# Swaps in a minibinder against Immunity protein 26

The target was Immunity protein 26 from Paracoccaceae.

Target sequence: MQPPQLADIFLIPLMDGDFAVGQVVNAKDTPEGTVLCILTLLKSAPDWPPSPIHYSEAIALVLTQTASLTDGTWQTVGFEAVPALERVFDLEKAVASNFENLTVHDPAILEAFVNACHGLYPWDGFPDSQFFTKLLIHPDRIPSTAKMKSQFPS

Starting binder sequence: MSAETFRKILEEILKFIKSLIKRLKEKLEKGNGANRKRIENSIEQLEQAEEAVVDLIEDFYNQ

Backbone model:
Amino acid sequence: MQPPQLADIFLIPLMDGDFAVGQVVNAKDTPEGTVLCILTLLKSAPDWPPSPIHYSEAIALVLTQTASLTDGTWQTVGFEAVPALERVFDLEKAVASNFENLTVHDPAILEAFVNACHGLYPWDGFPDSQFFTKLLIHPDRIPSTAKMKSQFPS
Amino acid sequence: MSAETFRKILEEILKFIKSLIKRLKEKLEKGNGANRKRIENSIEQLEQAEEAVVDLIEDFYNQ
């Protein structure tokens, strides 16, 4: 019902019935119909109470359309202080450039990404085998829970 | 891991991909065109990923 707001913590459904945790870290001056979010390796049950996310838990910083937040596919469960992200992201520069250096990703693609982070979808399962790696804040730090196609099913 | 468990995992991945494609196609039908190219690119990526999973399932049944 309400548009996504800065600091909202949300849950992305995983194939195993648990949820990946993310947070809206900027909702102002982003391209129309988008928000800037962090995605984490935190994994939650459906009734998880929100707590502050540390910047070191963020694995990706992404622009995404708001559709899944507004229609409830990504359930908002509360809000907490946004972590200090200036060491990994220059928000002032991004706003000044109207976010032209960030790709807008559809929420459906980001659902595939978080499932891949937890080993539920193959990390190299897209035509560009580096697609998910390129979404990482640190592309040299593929989550240890991730599984390549050759490891499925194991 | 049993062959039955292996098949179930691949089928669950396939169902997941199909559900994502369905949501994106519904967005194209209802949309005003503002994100059309991005959604079409995402559908193409997912359809190619779907084809790869289907091939894995077929290879499994033909062994």

All structures and outcomes were computed, and none was measured.

## 1. L24R/Q48N

Binder L24, in the first helix, touched target D106 and A108, while Q48, in the second, touched target P127. Swapping both was predicted to be harmful. The mutant could not be placed reliably on the target, perhaps because arginine gave up a nonpolar contact or asparagine fell short of the proline.

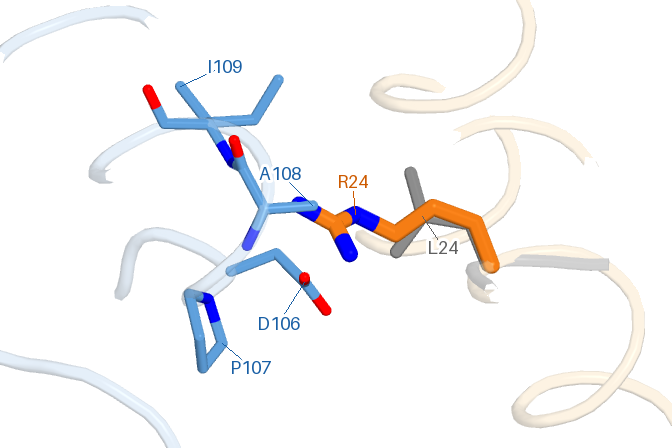
L24R overlaid on the earlier pose near target D106 and A108, with the old side chain gray, the new one orange and target residues blue. Each close-up shows one of several predicted models, with close polar atoms joined by dashes; the text counts only contacts that most of the models share.

## 2. L20K/S42G

Binder L20 rested against target A108, and S42 against target I109. The prediction for this mutant was very harmful, and its position on the target was uncertain. Lysine may have put charge into a nonpolar contact, or glycine may have loosened the second helix.

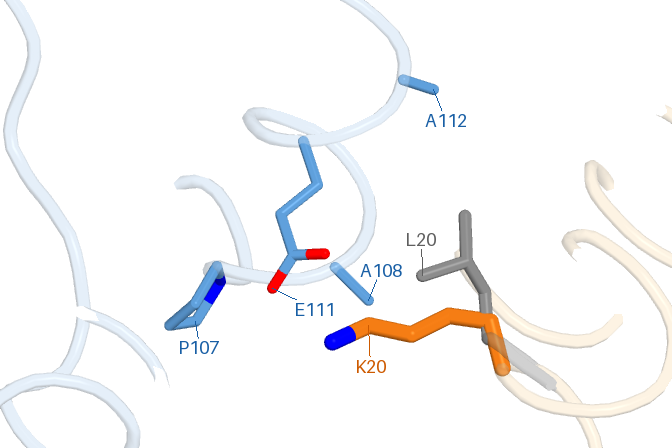
L20K overlaid on the earlier pose near target A108, E111 and A112.

## 3. I17V

I17, in the binder's first helix, contacted target Y121. Shortening it by one carbon was predicted to be very helpful, and the mutant became the best design so far. Valine still met Y121, while binder Q45 gained target P127 and binder M1 lost target P153. The smaller side chain may have let the helices settle closer, though the contacts hardly explained so large an effect.

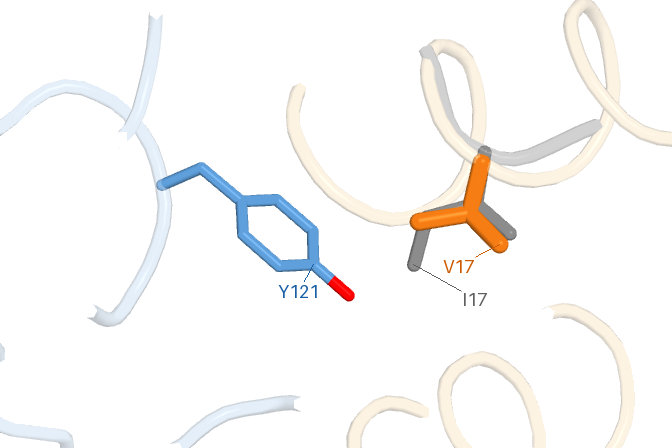
I17V beside target Y121.

## 4. A49S/A52I

In the binder's second helix, A49 touched target F126 and A52 had no stable partner. The pair was predicted to be very helpful and was carried forward. S49 kept F126 and added hydrogen bonds to target Y121 and the G125 backbone, while I52 reached target G125, F126 and K149. Binder L20 also gained target E111. A small hydroxyl and a larger nonpolar group probably complemented this loop, but their shares were not separated here.

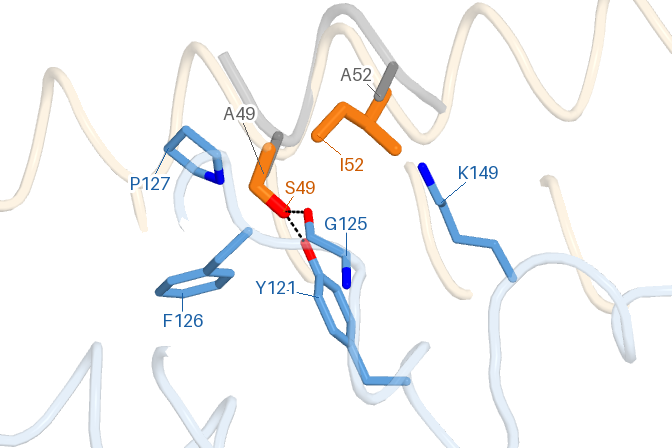
A49S/A52I with target Y121, G125, F126 and K149.

## 5. R38T/Q45E

Binder R38 lay against target V104, and Q45 against target F126, P127 and F131. These swaps were predicted to be harmless but no improvement, and were not kept. T38 met target D106 instead, and E45 retained both phenylalanines but lost P127. Glutamate's similar shape may have preserved enough of the packing.

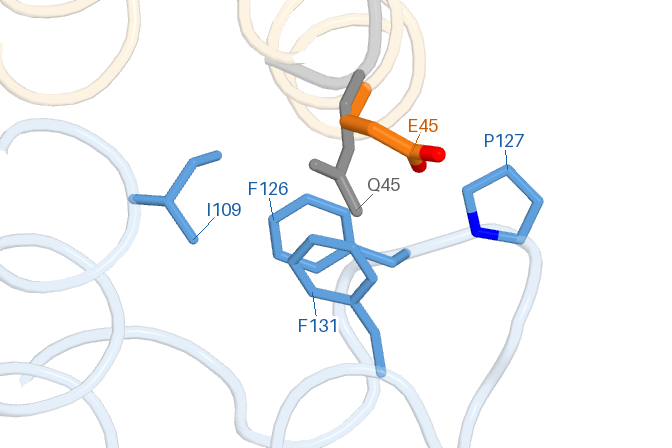
Q45E near target F126, P127 and F131.

## 6. A34L/R38T

A34, in the binder's connecting loop, had no lasting target contact, while R38 touched target V104. The predicted effect was neutral, leaving the best design so far unchanged. L34 found no partner, T38 met target D106, and binder N35 picked up target Q65. The new contacts apparently only offset the lost one.

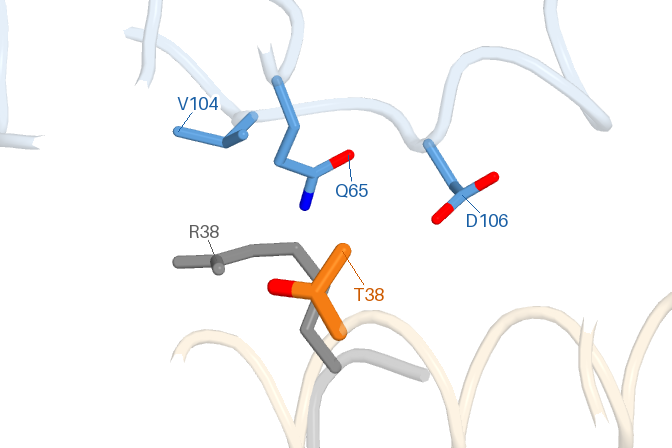
R38T near target Q65, V104 and D106.

## 7. E11L/R38T

Binder E11, in the first helix, made no persistent target contact, and R38 touched target V104. This mutant was predicted to be harmless, without a gain, and was set aside. T38 reached target Q65 and D106. L11 stayed off the interface, where added hydrophobicity presumably had little to offer.

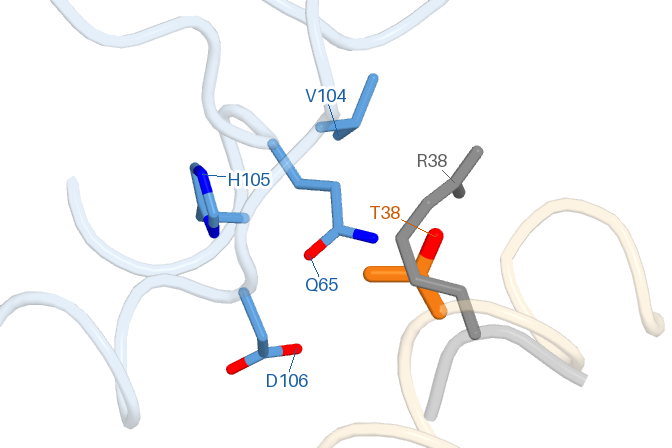
R38T with target Q65, V104, H105 and D106.

## 8. L46M/F60L

In the binder's second helix, L46 sat against target I109 and F126, and F60 against target P153. Together the swaps were predicted to be very harmful. M46 kept both partners, but L60 lost the proline and binder I52 lost target K149. Removing an aromatic ring from the proline was a plausible cause, as was methionine's greater flexibility.

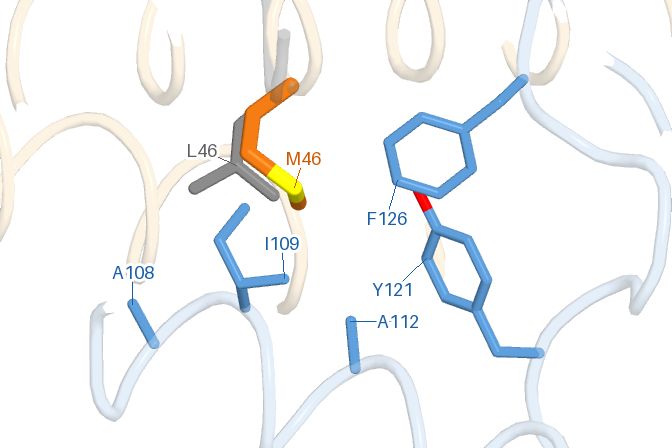
L46M near target I109 and F126.

## 9. I9V

I9, in the binder's first helix, only grazed target F152. Trimming it was predicted to be harmless, though not helpful, and the swap was dropped. Valine had no regular target partner, suggesting that the original contact contributed little.

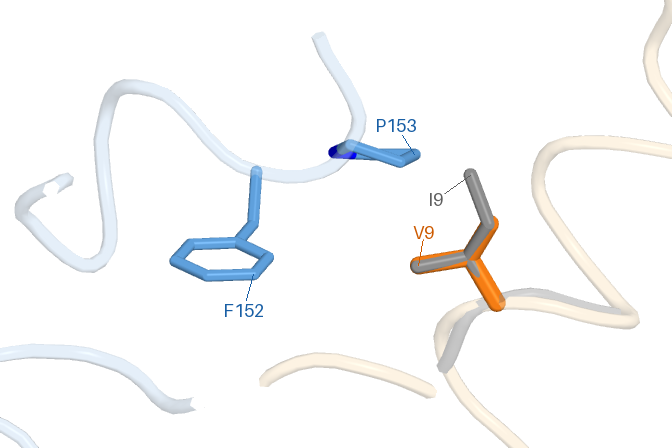
I9V near target F152 and P153.

## 10. L20M/I52G

Binder L20 contacted target A108 and E111, and I52 covered target G125, F126 and K149. A very harmful effect was predicted, with no dependable binding arrangement. Glycine removed the whole side chain at binder position 52 and may have weakened the helix, although methionine could have shared the blame.

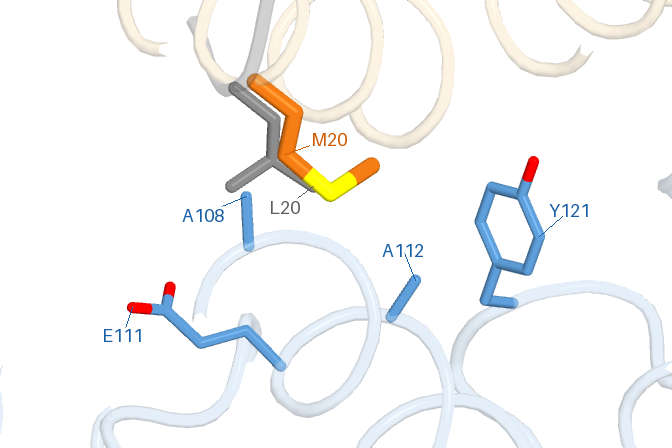
L20M near target A108, E111 and A112.

## 11. I52S

Binder I52, which spanned target G125, F126 and K149, was swapped alone. The change was predicted to be harmful. Serine formed a hydrogen bond to K149 but gave up the packing. Nonpolar bulk therefore seemed to matter here, consistent with the alanine and glycine versions.

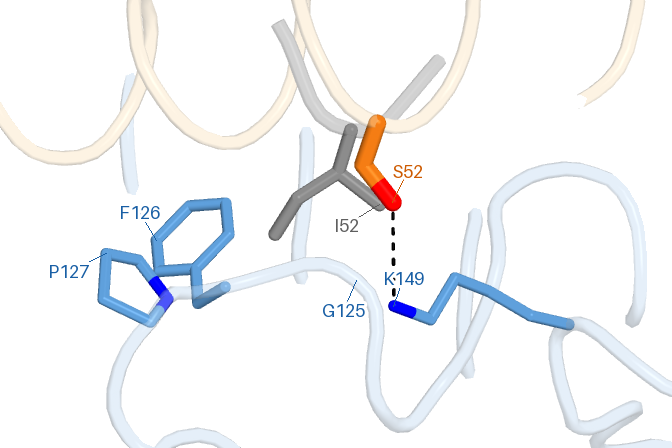
I52S with target G125, F126 and K149.

## 12. F6Y/L46D

Binder F6, in the first helix, touched target P153 and S154, while L46 met target I109 and F126. The combination was predicted to be very harmful. The binder adopted a different orientation, with Y6 lacking a stable partner and D46 close to the similarly charged target E111. Aspartate probably suited the hydrophobic I109 and F126 surface poorly, but it was not tested alone.

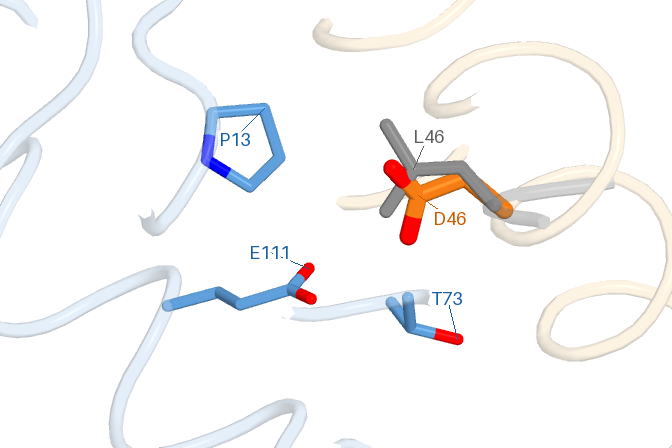
L46D near target P13, T73 and E111, with the old binder overlaid on the new pose.

## 13. L10D/I13R

In the binder's first helix, L10 brushed target F152, and I13 nestled among target M15, Y121, P122 and F152. Charging both positions was predicted to be harmful. D10 touched target P153, while R13 kept M15 and F152 and hydrogen-bonded to the target L120 backbone. That bond may not have repaid the loss of Y121 and P122 or the cost of charge in a nonpolar patch.

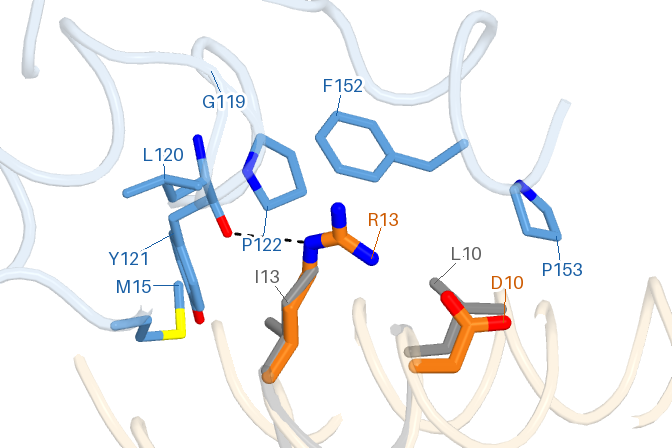
L10D/I13R near target M15, L120, Y121, P122, F152 and P153.

## 14. L10F/L56V

Binder L10 made marginal contact with target F152, as did L56, in the second helix, with target K149. The predicted outcome was neutral, and neither swap was retained. F10 and V56 engaged those partners more fully, but binder I52 lost K149. Packing seemed to have been redistributed with little net benefit.

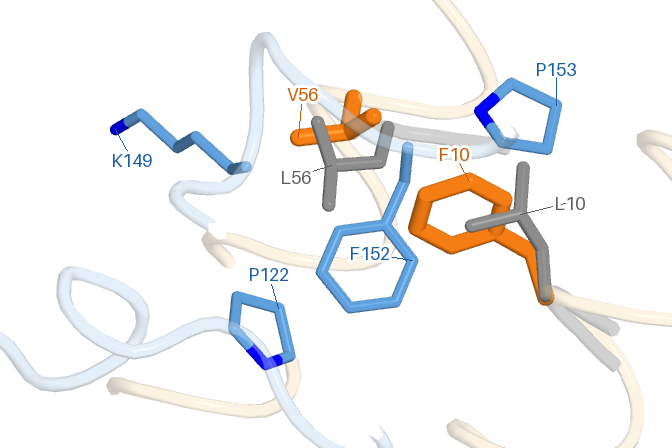
L10F/L56V near target K149 and F152.

## 15. F6Q/E44D

Binder F6 lay against target P153 and S154, whereas E44, in the second helix, had no consistent partner. This mutant was predicted to be helpful and became the best design so far. Q6 kept P153, binder M1 picked up S154, and D44 stayed clear of the target. Glutamine may have suited the target's chain end better than a ring, but the contacts did not establish which swap helped.

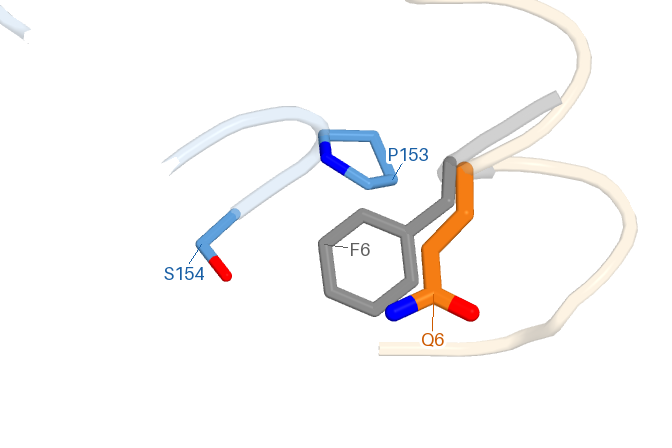
F6Q beside target P153 and S154.

## 16. R38T/E40L

In the binder's second helix, R38 touched target V104 and E40 had no enduring contact. The swaps were predicted to be harmless but brought no advantage, and were not kept. T38 met target Q65 and D106, while L40 found no partner. Binder Q45 lost target P127 and F131, and binder L56 lost target K149, so gains and losses may have cancelled.

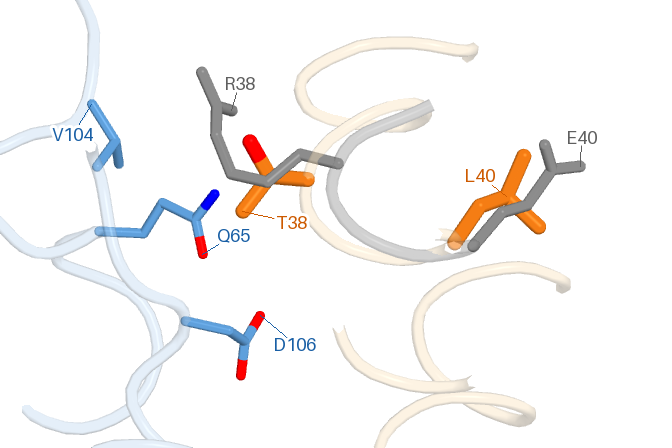
R38T/E40L near target Q65, V104 and D106.

## Final design and what the predictions favored

The overall best design was mutant 15, carrying F6Q/I17V/E44D/A49S/A52I. It was predicted to be far better than the start, with a confidently modelled interface.

Final binder sequence: MSAETQRKILEEILKFVKSLIKRLKEKLEKGNGANRKRIENSIDQLEQSEEIVVDLIEDFYNQ

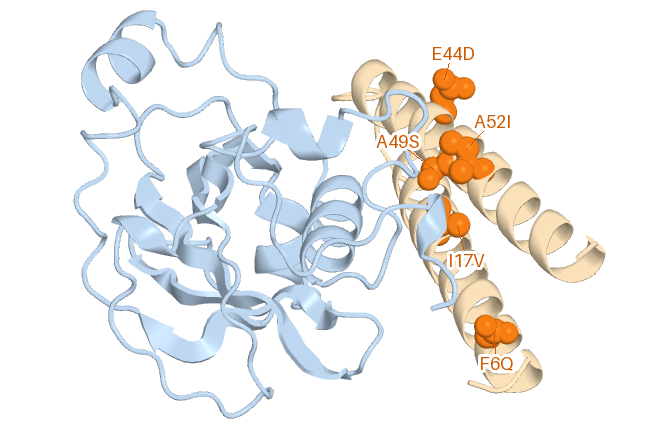
The final complex, with the target pale blue, the binder pale orange and side chains differing from the start as orange spheres.

The predictions favored a largely nonpolar interface around target Y121 and F126. On the binder's first helix, I13 and F16 covered target M15 and Y121, valine was preferred to isoleucine at position 17, and L20 and L24 met target A108. Binder R23 and K27 supplied salt bridges to target E111 and D106, although these residues and F16 were never varied.

On the binder's second helix, the favored arrangement had leucine at 46 against target I109 and F126, a small hydroxyl at 49 bonding to target Y121 and G125, and nonpolar bulk at 52 over target G125 and F126. Binder F60 and Q6 met target P153. Binder positions 9 and 38 tolerated smaller residues, and leucines added away from the interface brought no evident gain.

The predictions argued against shrinking binder I52. On the weaker evidence of paired swaps, they also disfavored charge at binder positions 10, 13, 20, 24 and 46, glycine within the second helix, and loss of the ring at position 60.